# A helical minibinder against a DUF4325 domain-containing protein

The starting design was a 74-residue minibinder that set two helices against a DUF4325 domain-containing protein from Gammaproteobacteria.

Starting design: SDNLSKATRDKLIVLVVLFKAIIKYIENAAKGDEDEDYGFRYLNTTQEIAIAIKGVPPKDREEVLRLIAEELAQ

Target: MNTIKVYDLTGRNAISMQKGDKIYQILIENIMEKQKTILDFKDVSLFASPFFNAAIGHLLKDITIDELLIYMEPTNLNDTGKELLNLVISNALSFYSEKENKSE

Structure prediction before any mutation:
């Protein structure tokens, strides 16, 4: 189990794709090693979809929602962040489900 | 500007990031760099911009747009 202080990577504003990519790389490496990651969002106050799409939504290209829920747990996420993360996950599931159907 | 509320200043920060993301998407598409991931990375960015702009009080929209343009020009 690994705990990442997101603030140390993003500061107060988790809004950019580039910072999201940093989180993605940590998550995918830990998932490949079958290690759970806790993302601690303490003191991170501002969010935008490019961050969550890159960091977490992108995982759903290659892993299932069940695997995501096993290997990643956000903590201390404010209400805006929770709402946006839920939207990002929902949209990623729809996006990759439609893509999978088309590749049939 | 010091007359913008905190909520409006937060929207400005988000809007700058969203516009930068769209510009990056367009630049990648113009280069023919069509990674399957690019469409997802920019998913809902235009909808998010529309929501944020609608949340800016009308009296502040001209100043917010000007500040966005200044930030993008750097």
């Amino acid at each position: 189990m690994n705990t990442i202080k997101v603030y140390d990577l993003t500061g107060r504003n988790a809004i950019s794709m580039q910072k999201g990519d940093k989180i993605y790389q940590i998550l995918i490496e830990n998932i490949m090693e079958k290690q759970k990651t806790i993302l601690d969002f303490k003191d991170v106050s501002l969010f935008a979809s490019p961050f969550f799409n890159a960091a977490i939504g992108h995982l759903l290209k290659d892993i299932t929602i069940d695997e995501l829920l096993i290997y990643m747990e956000p903590t201390n996420l404010n209400d805006t962040g929770k709402e946006l993360l839920n939207l990002v996950i929902s949209n990623a599931l729809s996006f990759y489900s439609e893509k999978e159907n088309k590749s049939e | 500007s010091d007359n913008l509320s905190k909520a409006t200043r937060d929207k400005l920060i988000v809007l700058v990031v969203l516009f930068k993301a769209i510009i990056k998407y367009i630049e990648n598409a113009a280069k023919g760099d069509e990674d399957e991931d690019y469409g997802f990375r920019y998913l809902n960015t235009t909808q998010e911009i529309a929501i944020a702009i609608k949340g800016v009080p009308p009296k502040d929209r001209e100043e917010v747009l000007r500040l966005i343009a200044e930030e993008l020009a750097q």

On binder helix 1, D10, I13 and V14 gathered around target L46, while V17 met target I15 and L18 met target P50. On helix 2, F40 lay among target N53, G57, A92, F95 and Y96, and E48 hydrogen-bonded to target S49. Binder D37 and R41 formed salt bridges with target K61 and D21, respectively. All structures and binding effects here were computed from models, not measured.

## Helix 2 and the surface around target S49

The first variant, L18F, E36W, N44L and E48T, was computed to be unfavorable. It had no reliable pose, so its contacts were unknown. Binder E48 had bonded to both the backbone and side chain of target S49, and threonine may have been too short to do so.

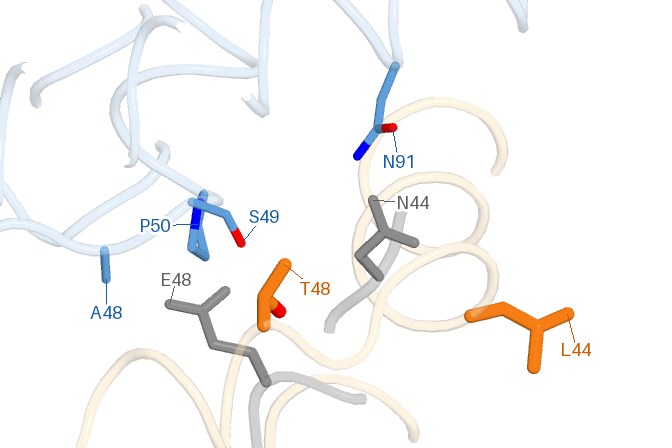
E48T and N44L laid onto the earlier pose near target S49 and N91, with old side chains gray, new ones orange and target residues blue. Here and below, any dashes link polar atoms that lie close in one sampled model; some don't hold up in repeat predictions, and the text doesn't count them.

R41V with E48R was predicted to destabilize the complex. No clear placement emerged. The changes removed the binder's positive charge beside target D21 and put a long cation where an acid had accepted hydrogen bonds from target S49; either could have mattered.

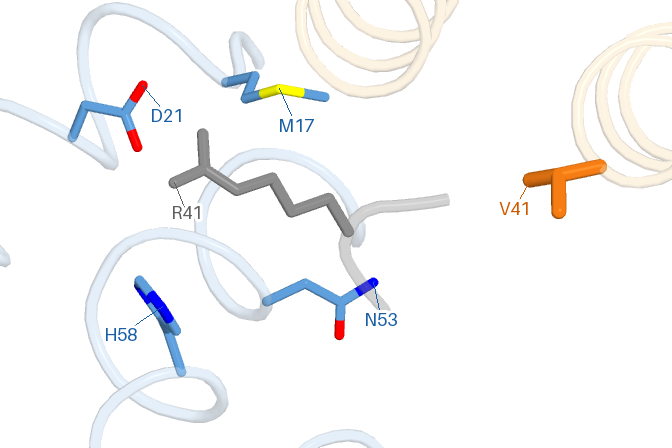
R41V laid onto the earlier pose near target M17 and D21.

Pairing F40L with E48I was also computed to be unfavorable, and the pose was uncertain. Leucine offered less surface than the ring it replaced beside target F95 and Y96, and an isoleucine side chain could not hydrogen-bond to target S49.

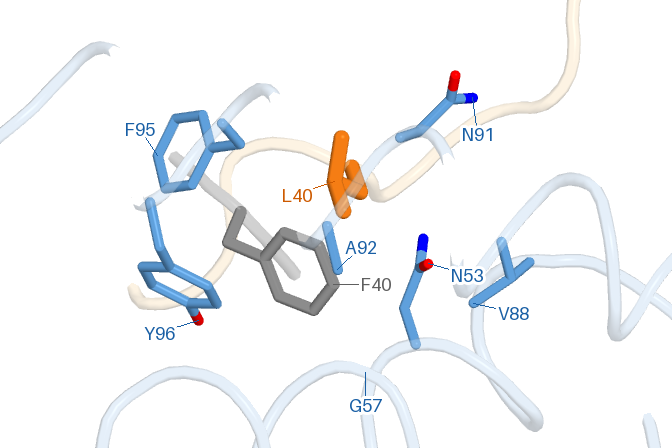
F40L among target N53, A92, F95 and Y96.

D37G with E48D was computed to be roughly neutral, so the starting design remained the running best. Binder D48 kept the bonds to target S49 and touched target L84. Glycine gave up the links to target H58 and K61, perhaps offset by new contacts from binder N44 to target N53 and N91, and from binder Q47 to target L87.

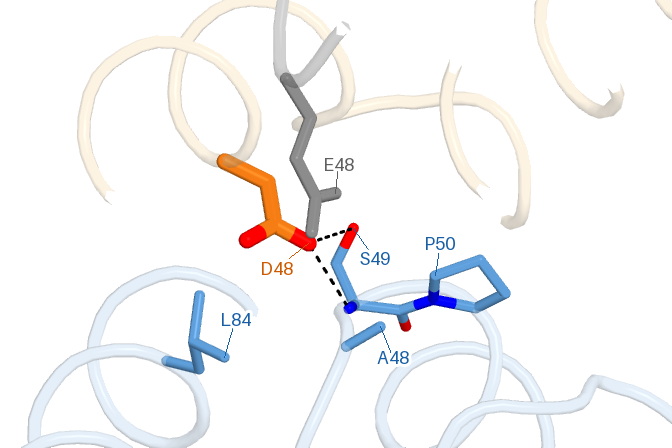
E48D beside target S49 and L84.

V14L, E36D, R41L and L43Q together left predicted stability about the same and were not kept. Binder L41 traded the salt bridge with target D21 for contacts with target N53 and A54, while D36 gained a bridge to target K99. Binder position 14 shifted from target L46 to A48, and position 43 lost its backbone bond to target N53. These exchanges may have cancelled out.

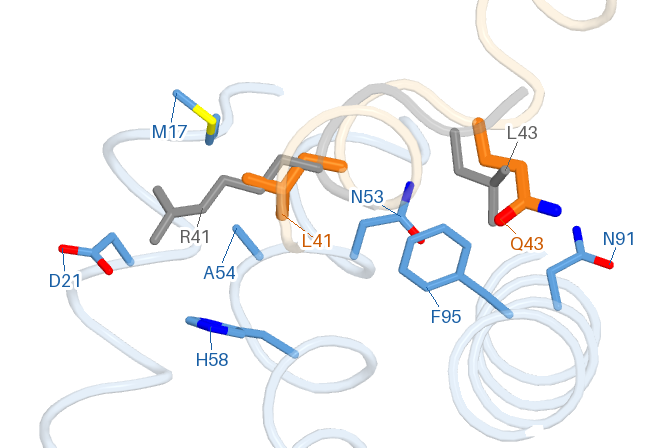
R41L and L43Q near target M17, D21, N53 and N91.

E36G with E48Q was predicted to stabilize the complex greatly and became the running best. Binder Q48 hydrogen-bonded to the backbone of target F47 and S49 and rested against target A48 and L84. Unlike glutamate, an amide both donates and accepts hydrogen bonds, which plausibly suited this exposed backbone. Binder G36 only grazed the target, though its flexibility may have contributed. Elsewhere, binder Y25 gained a bond to target N53, and D37 lost its bridge to target K61.

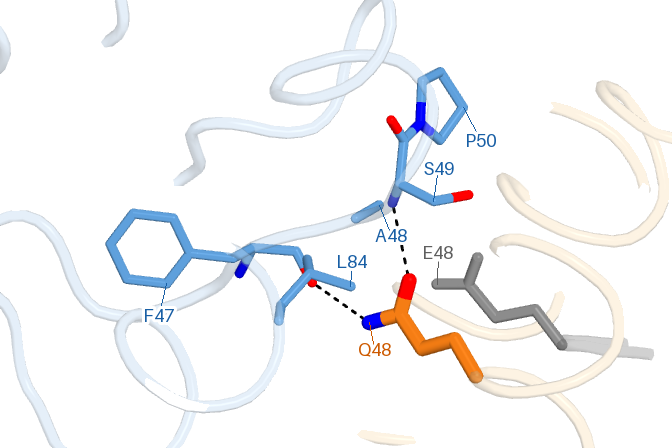
E48Q beside target F47, A48, S49 and L84.

## Along target N53 and the helix carrying N91

Q47H with Q48V was computed to be strongly unfavorable against the new running best. The variant had no dependable pose. Valine could not supply the side-chain bonds to the target backbone, and histidine may have fitted poorly where binder Q47 had touched target L87 and bonded to target N91.

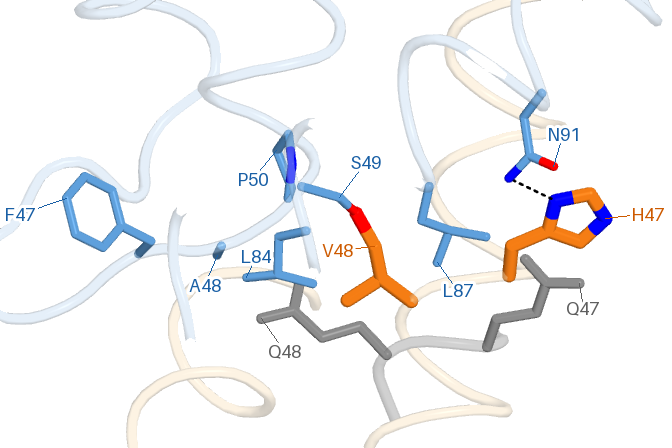
Q48V and Q47H near target F47, S49, L87 and N91.

The combination Y25F, R41K and Q47L was predicted to destabilize the complex severely. Its placement was unresolved, but it lacked the hydroxyl that had bonded to target N53 and the amide that had bonded to target N91. Those losses offered a possible explanation, whereas lysine at least preserved the charge at binder position 41.

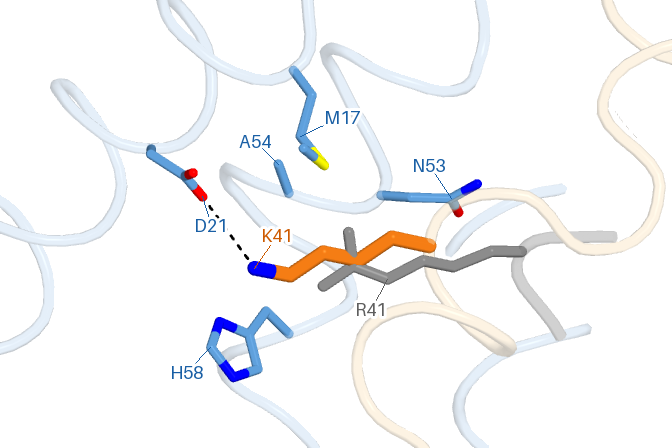
R41K near target M17, D21 and N53.

V17L, L18I, D37F and Q48I were computed to be highly unfavorable, with no trustworthy pose. The bonding amide of binder Q48 was again gone. Reshaping the helix 1 side chains that had met target I15, A48 and P50 may have added to the cost.

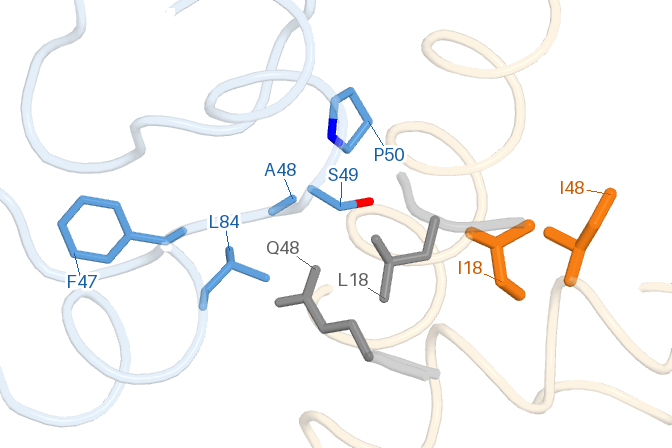
Q48I and L18I laid onto the earlier pose near target F47, A48 and S49.

I26L, E34A, F40L and R41E were predicted to stabilize the complex, and all were carried forward. Binder L40 held on to target N91, A92, F95 and Y96 but let go of N53 and G57. Binder E41 lay against target N53 as arginine had, and positions 26 and 34 made no lasting target contact. Binder D37 gained a salt bridge with target K99, while other contacts disappeared, including the bond from binder Y25 to target N53. No single change could be credited, but the result suggested that E48I had been the larger problem in the earlier F40L variant.

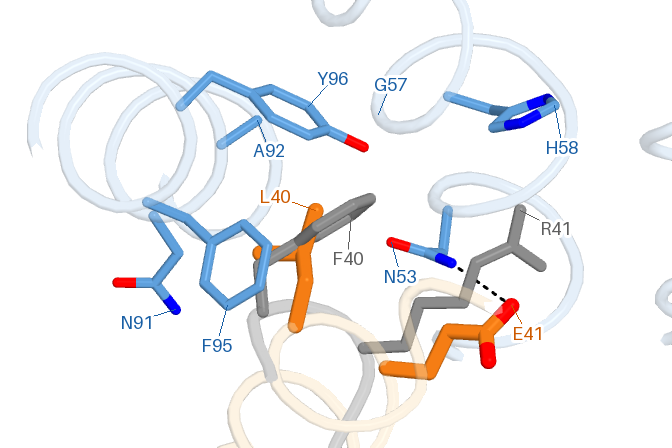
F40L and R41E near target N53, N91, F95 and Y96.

On that background, D10F, N44D, Q47I and I51V were computed to be very unfavorable. No pose could be assigned with confidence. Binder N44 had bonded to target N53 and N91, and binder Q47 to target N91, so replacing these amides with an acid and a hydrocarbon may have broken that network. Packing against target L46 and E83 could also have suffered.

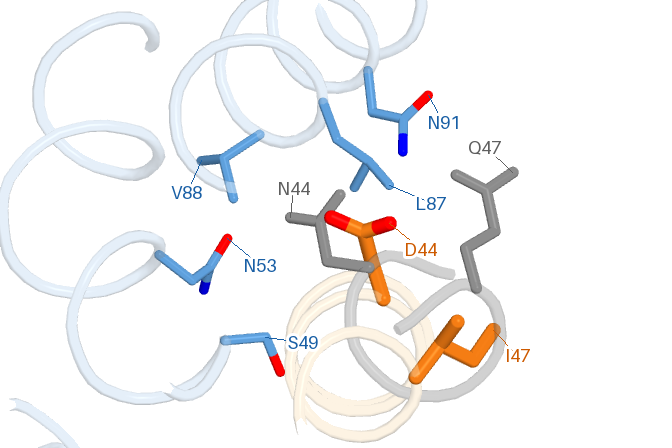
N44D and Q47I laid onto the earlier pose near target N53, L87 and N91.

A variant with L18Y, G39W and L40F was predicted to destabilize the complex sharply and had no well-defined pose. Earlier designs had accommodated binder F40, so crowding seemed likelier from tyrosine beside target A48 or from tryptophan where glycine had just brushed target F95.

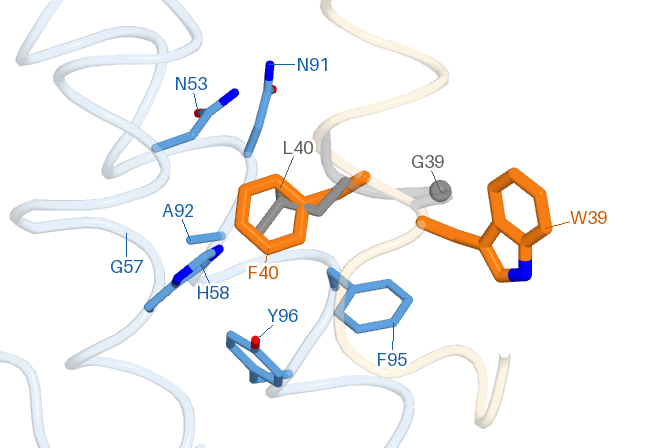
L40F and G39W near target A92, F95 and Y96.

## The binder's framework and the interface edge

A29V, Y38A and A52V were computed to be favorable and gave the next running best. None of these positions touched the target consistently, before or after. Binder E41, however, gained a hydrogen bond to target S49 and packing with S49 and P50, while binder L18 left target A48 and N44 lost its bond to target N53. The effect was presumably indirect, perhaps through how the helices sat.

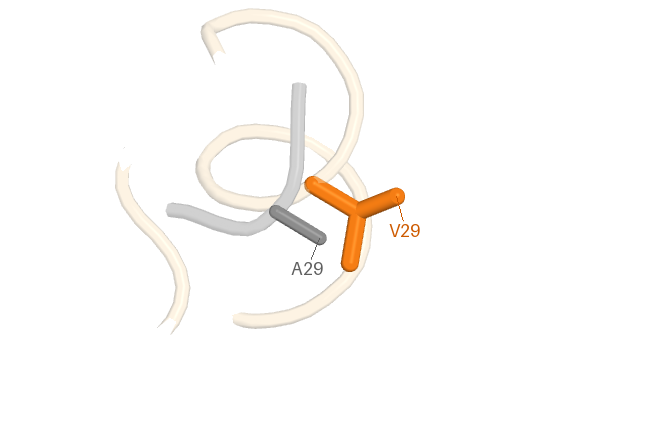
A29V, with no target residue close enough to be drawn.

N28Q with L43K made little difference to predicted stability and was not retained. Binder position 28 stayed out of steady contact, and K43 leaned on target N91 as leucine had, possibly through its hydrocarbon stem.

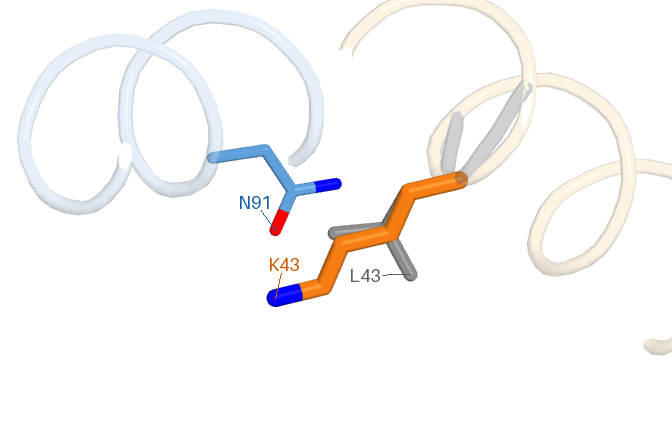
L43K beside target N91.

## The contact faces of both helices

V14P, D37S, L40M and Q47M were computed to be strongly unfavorable. Binder S37 lost the salt bridges to target K61 and K99, M47 exchanged the bond to target N91 for contact with L87, and M40 reached target G57 but left Y96. Proline, which tends to disrupt helices, lost the packing against target L46. New contacts from binder V17 and L18 apparently did not compensate, and binder E41 also withdrew from target S49 and P50.

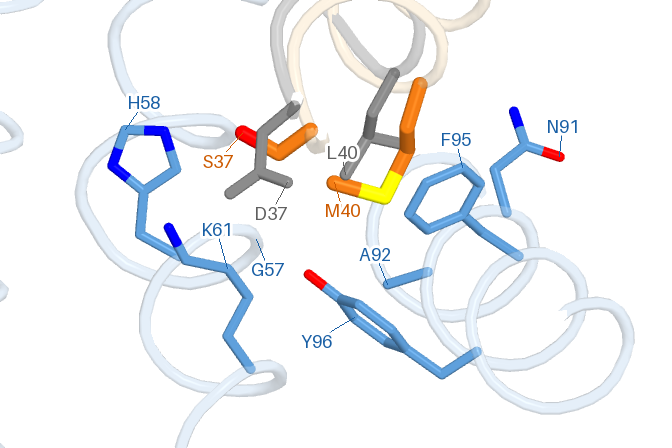
L40M and D37S near target G57, K61, F95 and Y96.

V17F, D37W, N44Q and Q48L were predicted to destabilize the complex greatly, leaving the pose in doubt. Tryptophan could not pair with the target lysines, nor could leucine replace the amide bonding to target F47 and S49. The larger side chains at binder positions 17 and 44 may also have fitted poorly.

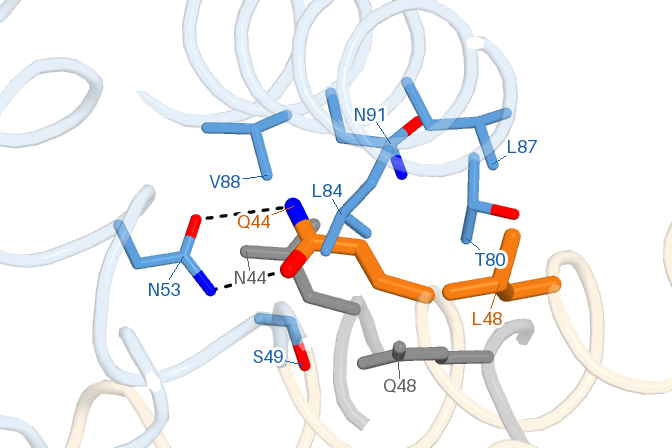
N44Q and Q48L near target S49, L84, V88 and N91.

## What this target wants from a binder

The overall best design carried I26L, A29V, E34A, E36G, Y38A, F40L, R41E, E48Q and A52V. It had a confidently modelled interface and was predicted to form a far more stable complex than the start.

Final design: SDNLSKATRDKLIVLVVLFKAIIKYLENVAKGDADGDAGLEYLNTTQQIAIVIKGVPPKDREEVLRLIAEELAQ

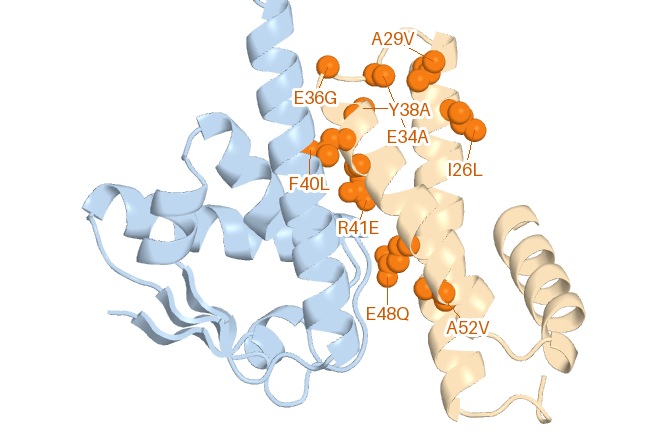
The final complex, with the target pale blue, the binder pale orange and side chains that differ from the start as orange spheres.

The predictions favored a row of amides on binder helix 2: Q48 against the backbone of target F47 and S49, with N44 and Q47 bonding to target N91. Around them, they favored hydrophobic L40 beside target A92, F95 and Y96, acidic D37 near target K61 and K99, and E41 and T45 bonding to target S49. On helix 1, D10 and the modest aliphatic side chains I13, V14 and V17 covered target L46 and I15. Binder position 43 tolerated polar replacements.

The predictions disfavored variants with hydrophobic residues, threonine or arginine at binder position 48, replacements of N44 or Q47, proline at position 14, or new aromatics at positions 10, 17, 18, 37 and 39. Because every variant combined changes, these preferences remained inferences from recurring patterns or single combinations.